The target here is a Sel1 repeat family protein from the bacterium Halomonas andesensis, and the sequence below may be only one domain of it. Sel1 repeats are short helical units that stack side by side, and proteins built from them often serve as docking surfaces for other proteins.

Target, Sel1 repeat family protein: MRIKMESLKNILLKIYISLTSFNRYTSEEYGHKAYNNKNYELAADMLFIPAENGDIQSQITLGIMYENGQGVPQNHAEAAKWYKKAAVQGSSNGQFYLSLLYKSGLGVPFSPTMAYVLESLSAAQGHKIACKNRNLSLEKLERNQVSEGQKITLSWHVGEDFPTCSDFNHFEE

The binder is a nanobody, a single antibody domain that reaches its target mainly through three loops, CDR1, CDR2 and CDR3.

Starting nanobody: QVQLVESGGGLVQAGGSLRLSCAASGFVFSHFDMYWYRQAPGKEREWVAAISYGGSHTEYADSVKGRFTISRDNAKNTVYLQMNSLKPEDTAVYYCYVSLDNEYWGQGTQVTVSA

Co-folded model of the target and the binder:
């Protein structure tokens, strides 16, 4: 039984690889259909290549799958990695979801300053929940944290990585 | 393909209530924040309400706070807007909205509030 199941998985994987070499939209589309049908292992398998190639929706889906342990073991660091890839591309959702991880210290070091940066970037694109969170962050942060966060926010451009906590972290403790 | 289909609009007297629905398809609904916007004749489209992907966080425009409630049912891929204590100034076409890789809008549903 197990050997037969592994052989079937290998055949399906070969068909999948052949199809994705043929049409990138087909792989993403089927991956999200698999997710919607709760076939999470297949969804993860089908979404990795589109996500690595920069597809934002695939990156967000993989991020959430790692955050919740759907088809993959739960891993907040992996979730943050995928949200960051989307955030770097300017995704307001990727920026918002990554900010929540920074605010909780799950998968990334706790950093209210980085959360404020990501909330500000997301809010500037019209993300209304990020806007509320940015205003709450502004009320809670020390004035030098606000100043540093605004400097990072104003100098950031799509495609750039984000500073690490070691770059400015004397304010987070 | 991404589709957002609003329903539940209509004519209602001031002080009345309506419940709007937006059925979503073509994306993983439970992973994305959902929004309601509206557009009155001759005015720009304005934001009304937002709800987080899990449903735990909501935000409202000041003009509707305390009167409108946004909710979602991730099992049915549907977002709702409960509109209470309606005023003539709430008259507009109401749109469901999601931001993915692009911005996606529904076709809209007309809400008309008579004095």
């Amino acid at each position: 039984m197990r050997i037969k199941m592994e052989s079937l998985k290998n055949i399906l994987l070969k068909i999948y690889i052949s199809l994705t070499s043929f049409n990138r939209y087909t792989s993403e589309e089927y991956g999200h259909k698999a997710y919607n049908n709760k076939n999470y292992e297949l969804a993860a398998d089908m979404l990795f290549i589109p996500a690595e190639n920069g597809d934002i929706q695939s990156q967000i889906t993989l991020g959430i799958m790692y955050e919740n342990g759907q088809g993959v073991p739960q891993n907040h660091a992996e979730a943050a990695k995928w949200y960051k890839k989307a955030a770097v591309q300017g995704s307001s959702n990727g920026q918002f979801y990554l900010s929540l991880l920074y605010k909780s210290g799950l998968g990334v070091p706790f950093s209210p300053t980085m959360a404020y940066v990501l909330e500000s970037l997301s809010a500037a694109q019209g993300h209304k929940i990020a806007c509320k969170n940015r205003n709450l962050s502004l009320e809670k942060l020390e004035r030098n944290q606000v100043s540093e966060g605004q400097k990072i926010t104003l100098s950031w451009h799509v495609g750039e990585d984000f500073p690490t906590c070691s770059d400015f972290n004397h304010f987070e403790e | 393909q991404v589709q957002l289909v609003e329903s539940g609009g209509g004519l209602v007297q001031a002080g009345g209530s309506l419940r709007l629905s937006c059925a979503a398809s073509g994306f993983v609904f439970s992973h994305f924040d959902m929004y309601w916007y509206r557009q009155a004749p001759g005015k720009e489209r304005e934001w009304v309400a937002a709800i987080s992907y899990g449903g735990s966080h909501t935000e409202y425009a000041d003009s509707v706070k305390g009167r409108f409630t946004i909710s979602r049912d991730n099992a049915k891929n549907t977002v709702y807007l409960q509109m209470n204590s309606l005023k003539p100034e709430d008259t507009a076409v109401y749109y469901c909205y999601v931001s993915l890789d692009n911005e996606y809008w529904g076709q809209g549903t007309q809400v008309t509030v008579s004095a």

Residues are numbered sequentially along each chain, not by an antibody scheme. The site lies mostly on helices. It mixes greasy and aromatic residues (Ile60, Ile64, Tyr35, Phe96, Tyr97) with polar ones (Gln57, Ser92, Asn93) and has a basic edge formed by His127, Lys128 and Lys132. In the starting model, CDR1 covers the middle of this surface, CDR2 leans toward Tyr97 and the basic edge, and CDR3 touches Asn93.

All structures and outcomes here are computed, with no laboratory test behind them, so whether any of these designs really binds is unknown. Each round tries one replacement on the parent, the best design so far. A replacement that improves the prediction is kept; otherwise the parent stays as it was.

The first round goes to CDR2. What happens when Tyr53, a large aromatic residue, becomes a small, negatively charged aspartate, Y53D?

Prediction: the replacement is expected to hurt badly, and the parent stays. In the parent, the binder's Tyr53 lies against the target's Tyr97. With Asp53, the model no longer settles on a reliable placement for the nanobody. A likely reason is that a small charged group cannot replace the broad contact between two aromatic rings.

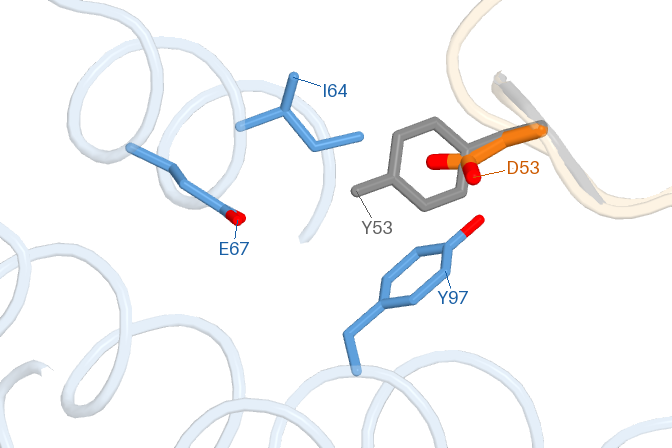
Y53D laid onto the earlier design's pose, with the old side chain in gray, the new one in orange and target residues Ile64, Glu67 and Tyr97 in blue. Here and below, any dashes link polar atoms that lie close in one sampled model; only those that persist from model to model count as bonds in the text.

Next comes CDR3. Does it matter if Ser99, small and neutral, gains a negative charge through S99D?

Prediction: the effect is positive, and S99D joins the parent. Ser99 uses only its backbone, in a hydrogen bond to the target's Asn93. Asp99 keeps that bond and adds one from its side chain to Ser92, while the neighboring Leu100 now rests on Gln57. The extra polar partner probably accounts for some of the gain.

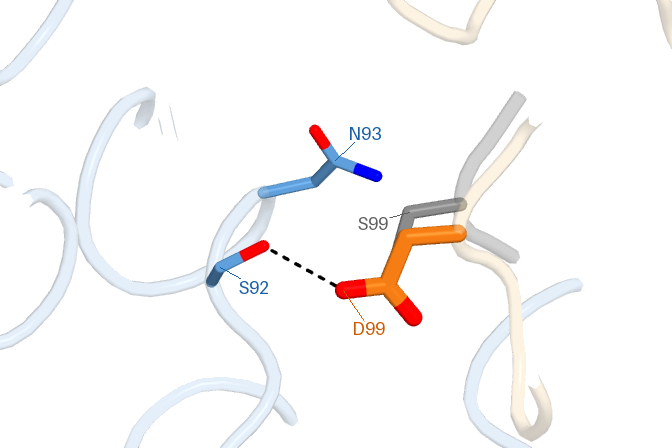
S99D in CDR3, beside target residues Ser92 and Asn93.

How much of that depends on the side chain? D99A keeps the position but trims the aspartate to a bare methyl group.

Prediction: affinity falls, so Asp99 stays. Ala99 still makes the backbone hydrogen bond to Asn93, but the side-chain bond to Ser92 is gone. Since alanine has no polar group to offer Ser92, the drop fits the idea that this contact is useful.

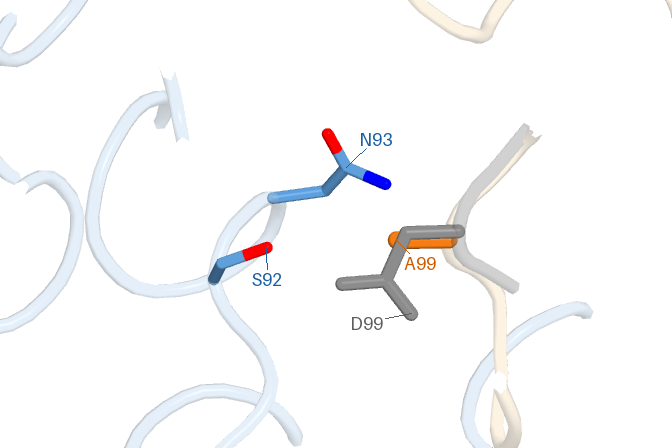
D99A in CDR3, beside target residues Ser92 and Asn93.

Further along CDR3, Glu103 carries a negative charge. What if E103K turns it into a positive one?

Prediction: the calculation favors the replacement, and Lys103 is carried forward. The contacts say little about why. Glu103 has no lasting partner on the target, and Lys103 only grazes Gln125. The reversal of charge may matter at longer range, but the model shows no specific pairing to support that.

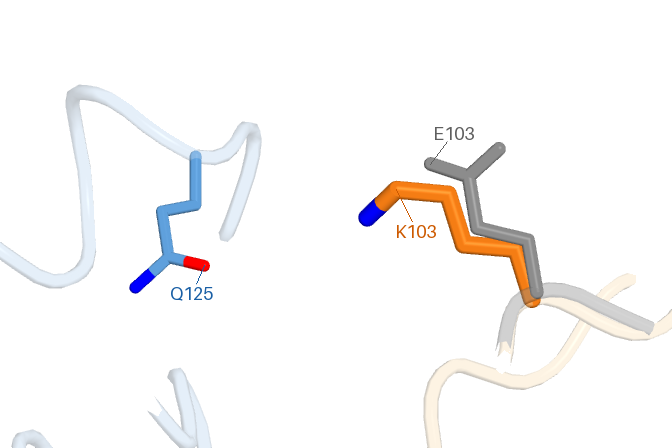
E103K in CDR3, near target residue Gln125.

Back in CDR1, Asp33 is short and acidic. Could the much larger, neutral tyrosine of D33Y do its job?

Prediction: the replacement is strongly disfavored, and the parent keeps Asp33. The aspartate side chain hydrogen-bonds to the target's His127. With Tyr33 there is no dependable docked position at all. Tyrosine brings bulk and removes the acid, and this round cannot say which change does the damage.

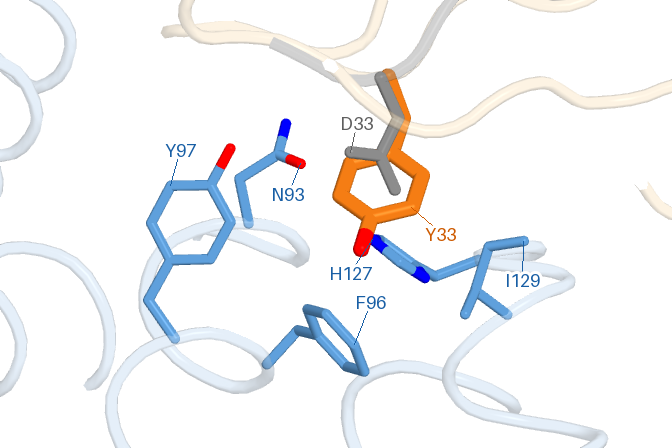
D33Y in CDR1, with target residues Asn93, Phe96, Tyr97, His127 and Ile129.

Tyr35 sits at the end of CDR1. What does Y35H do, exchanging its ring for the smaller, more polar one of histidine?

Prediction: affinity falls steeply, and Tyr35 remains. The tyrosine side chain hydrogen-bonds to the backbone of the target's Lys128 and also lies against that residue. His35 keeps the packing but loses the bond. Because the ring changes along with the bond, the result does not show which one counts.

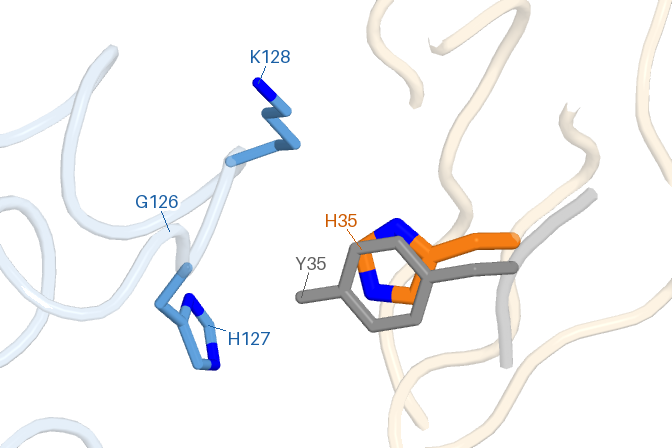
Y35H in CDR1, with target residues Gly126, His127 and Lys128.

Now to Glu59, at the far end of CDR2. E59Q keeps nearly the same shape but removes the negative charge. Is shape enough?

Prediction: the effect is negative, and Glu59 stays. In the parent it forms a salt bridge with the target's Lys132 and packs against Lys132 and Ile129. Gln59 still lies along Lys132 and now Lys128, but it has no charge with which to form a salt bridge. A negative charge facing this basic edge is therefore the likelier asset.

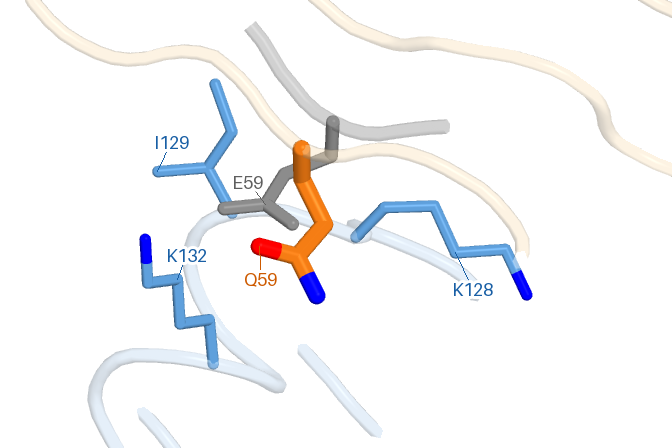
E59Q in CDR2, with target residues Lys128, Ile129 and Lys132.

Gly26 opens CDR1 and has no side chain. Would the large aromatic ring of G26Y find something to hold?

Prediction: the replacement is expected to hurt, so the glycine is retained. Gly26 makes only light contact with the target's His32 and Gln57, and Tyr26 makes no lasting contact. The added bulk gains nothing visible, though the contacts alone do not explain the loss.

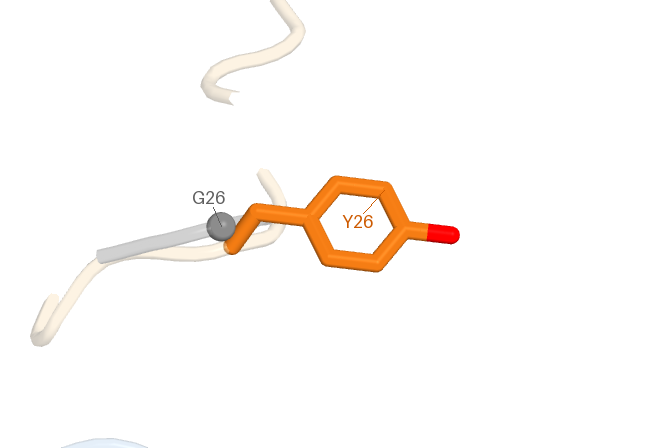
G26Y in CDR1, where no target residue is close enough to be drawn.

Position 35 comes up again. Y35F keeps the aromatic ring and removes only the hydroxyl group. What does that do?

Prediction: affinity rises, and Phe35 enters the parent. The side-chain bond to the Lys128 backbone disappears, yet the ring now packs against both His127 and Lys128. Nearby, the binder's Asp33 gains backbone and side-chain hydrogen bonds to the target's Tyr97 and packs on it. There are losses too: Ala50 no longer touches Lys128, and the Glu59 salt bridge to Lys132 is absent. The binder's Asp101 also no longer sits close to the target's Asp55, a like charge. Taken with Y35H, this suggests that an aromatic, less polar ring matters more here than the hydroxyl.

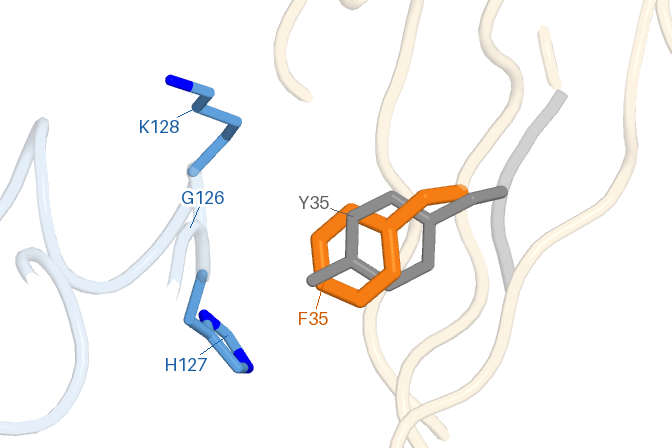
Y35F in CDR1, with target residues Gly126, His127 and Lys128.

With Asp33 now more engaged, how much depends on its charge? D33N is a close match in size but neutral.

Prediction: the calculation disfavors it heavily, and Asp33 stays. The parent's aspartate bonds to Tyr97 and His127 and packs on both. With Asn33, a confident placement is lost. Size barely changes, so the missing negative charge is the natural suspect.

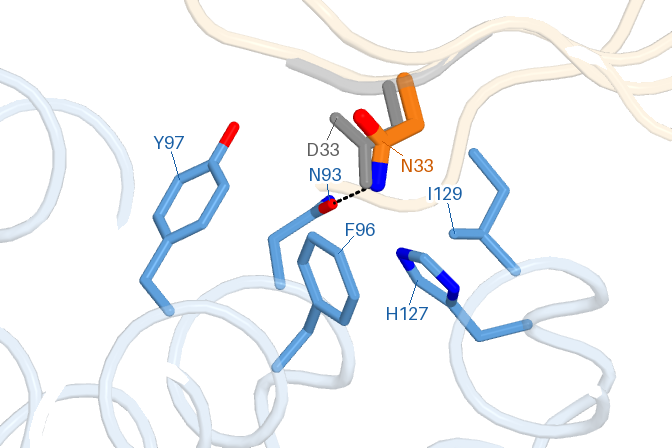
D33N in CDR1, with target residues Asn93, Phe96, Tyr97, His127 and Ile129.

Phe27 lies near the start of CDR1. Can F27I, greasy but smaller and no longer aromatic, take its place?

Prediction: the effect is negative, and Phe27 is kept. Oddly, the contacts look slightly richer: Phe27 only brushes the target's Gln57, whereas Ile27 packs against it, and Val28 gains a backbone hydrogen bond to the same residue. The visible interface does not explain the result.

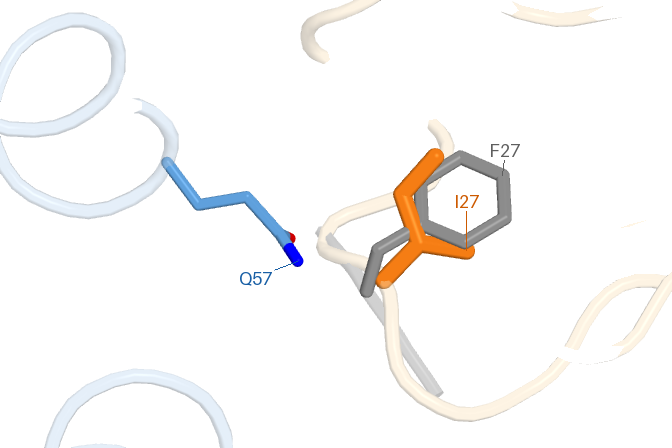
F27I in CDR1, beside target residue Gln57.

His31 sits in the middle of CDR1. What if H31Y puts a larger aromatic ring there?

Prediction: the replacement is expected to hurt severely, and His31 stays. Its side chain hydrogen-bonds to the target's Tyr35 and Thr61 and packs against both, as well as Ile64, while its backbone bonds to Tyr97. Tyr31 leaves the model without a convincing docked arrangement. Tyrosine is bigger than histidine, so crowding in this well-filled spot is a reasonable guess.

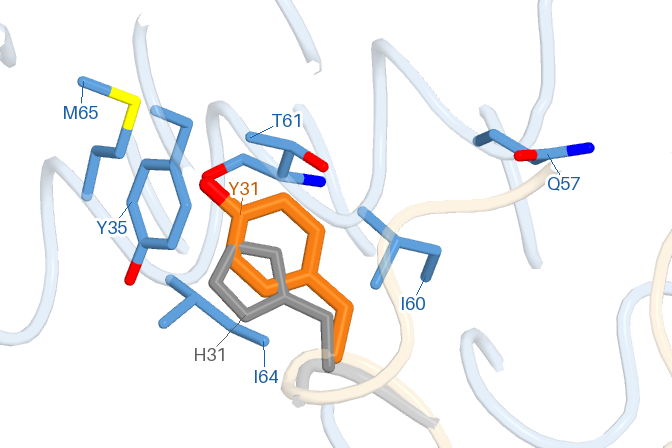
H31Y laid onto the earlier design's pose, with target residues Tyr35, Gln57, Ile60, Thr61, Ile64 and Met65.

In CDR3, Asp101 is acidic. D101G removes both the side chain and its charge. Does the interface notice?

Prediction: the replacement is favored, and Gly101 joins the parent. Asp101 makes only slight contact with the target's Ile56 and Gln57, and Gly101 just touches Ile56, so no new contact explains the gain. Removing a negative charge from the neighborhood of the target's Asp55 may help, although the two were no longer in close approach in this parent.

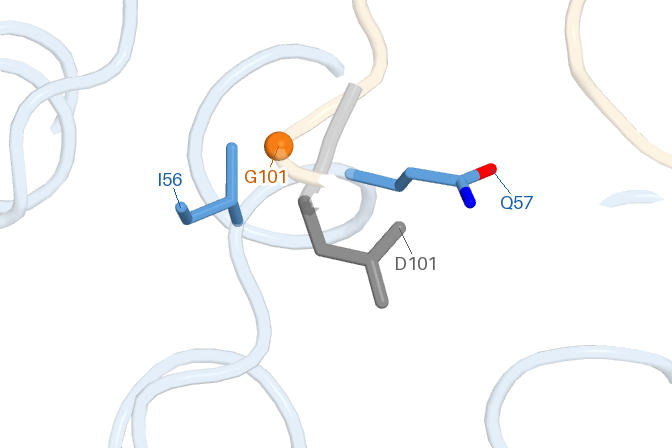
D101G in CDR3, beside target residues Ile56 and Gln57.

The parent has changed since F27I was last tried. Does the same replacement fare differently beside Gly101?

Prediction: affinity falls again, and Phe27 stays. Both side chains only skim the target's Asn36 and Gln57, and the Ile27 version even gains a backbone hydrogen bond from Asp33 to Asn93. The preference for phenylalanine holds in both settings, but its cause does not appear among the contacts.

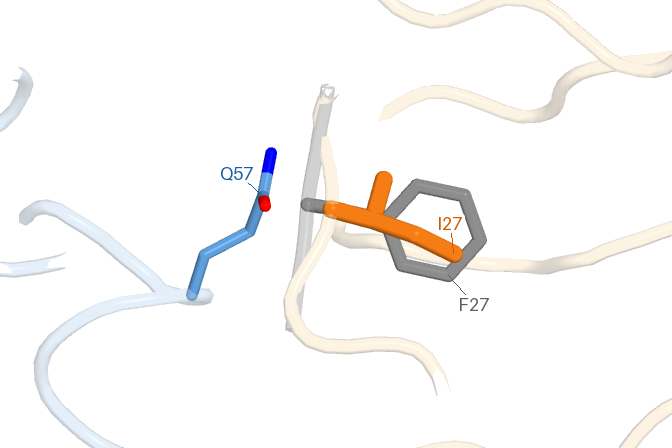
F27I in CDR1 of the newer parent, beside target residue Gln57.

One more question for position 33: what if the side chain is greasy, as in D33L?

Prediction: the effect is strongly negative, and Asp33 is retained. Its bonds to Tyr97 and His127 have no counterpart in leucine, and the model again finds no placement it can trust. Tyrosine, asparagine and leucine differ in size and polarity, but all lack the negative charge, which makes that charge the simplest shared explanation.

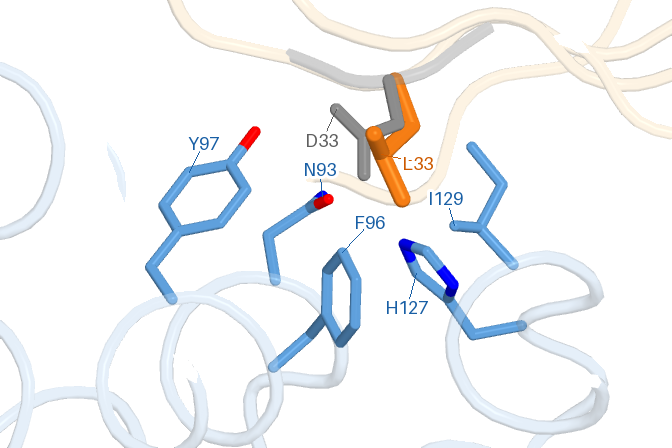
D33L laid onto the earlier design's pose, with target residues Asn93, Phe96, Tyr97, His127 and Ile129.

Finally, position 99 again. Could D99T, small and polar but uncharged, stand in for the aspartate?

Prediction: the calculation disfavors it by a wide margin, and Asp99 stays. Thr99 keeps the backbone bond to Asn93 but loses the side-chain bond to Ser92, and Leu100 no longer rests on Gln57. Two small gains, a backbone bond from Val28 to Gln57 and packing of His57 on Ile129, do not make up for this. As with alanine, the loss of the Ser92 contact goes with a poorer prediction.

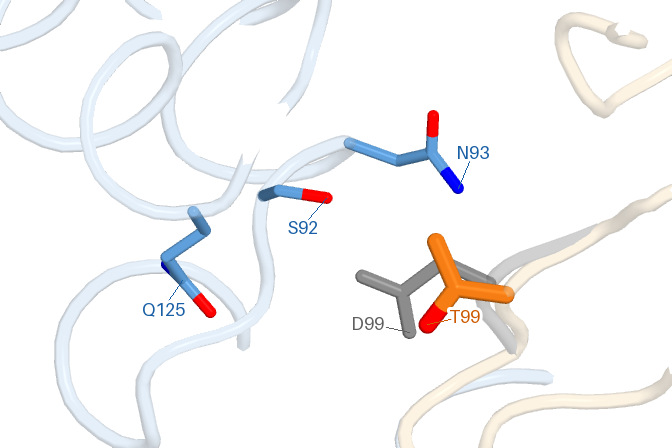
D99T in CDR3, with target residues Ser92, Asn93 and Gln125.

The best design is therefore the parent left standing after this round. It carries S99D, E103K, Y35F and D101G, and its predicted affinity is far better than that of the starting nanobody.

Final nanobody: QVQLVESGGGLVQAGGSLRLSCAASGFVFSHFDMFWYRQAPGKEREWVAAISYGGSHTEYADSVKGRFTISRDNAKNTVYLQMNSLKPEDTAVYYCYVDLGNKYWGQGTQVTVSA

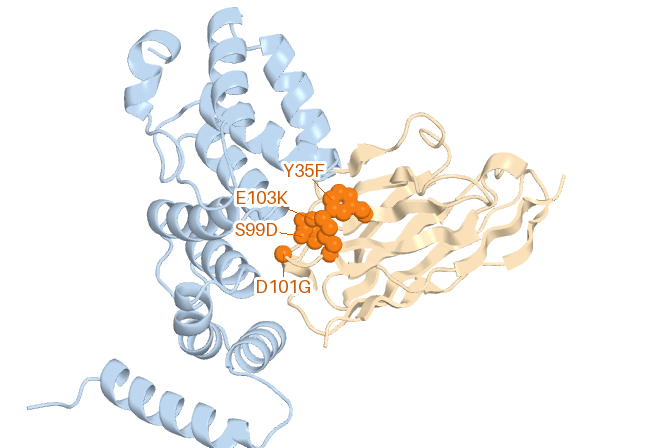
The whole final complex, with the target in pale blue, the binder in pale orange and the side chains that differ from the start shown as orange spheres.

What does this target want from a binder? The predictions favor a CDR1 that fills the middle of the site. Position 33 should be aspartate, facing Tyr97 and His127; every neutral side chain tried there fails badly. Position 31 should stay histidine, set among Tyr35, Thr61 and Ile64, and the larger tyrosine is best avoided. Position 35 favors a plain aromatic ring against the His127 and Lys128 stretch, with phenylalanine ahead of tyrosine and histidine far behind. Phenylalanine at 27 and glycine at 26 are also worth keeping, though the contacts do not show why.

In CDR2, position 53 calls for an aromatic residue against Tyr97, not a small acid. Glutamate at 59 is preferred over glutamine near Lys132. Its charge is the probable reason, but the final model shows packing there without the salt bridge, so that lesson is tentative.

In CDR3, aspartate at 99 suits Ser92 and Asn93 better than serine, alanine or threonine. Elsewhere in that loop the predictions favor less negative charge, with glycine at 101 and lysine at 103, although neither gain is explained by clear contacts. The broad lesson is to place acids where the target offers a partner, at 33 and 99, and not to assume that they help elsewhere.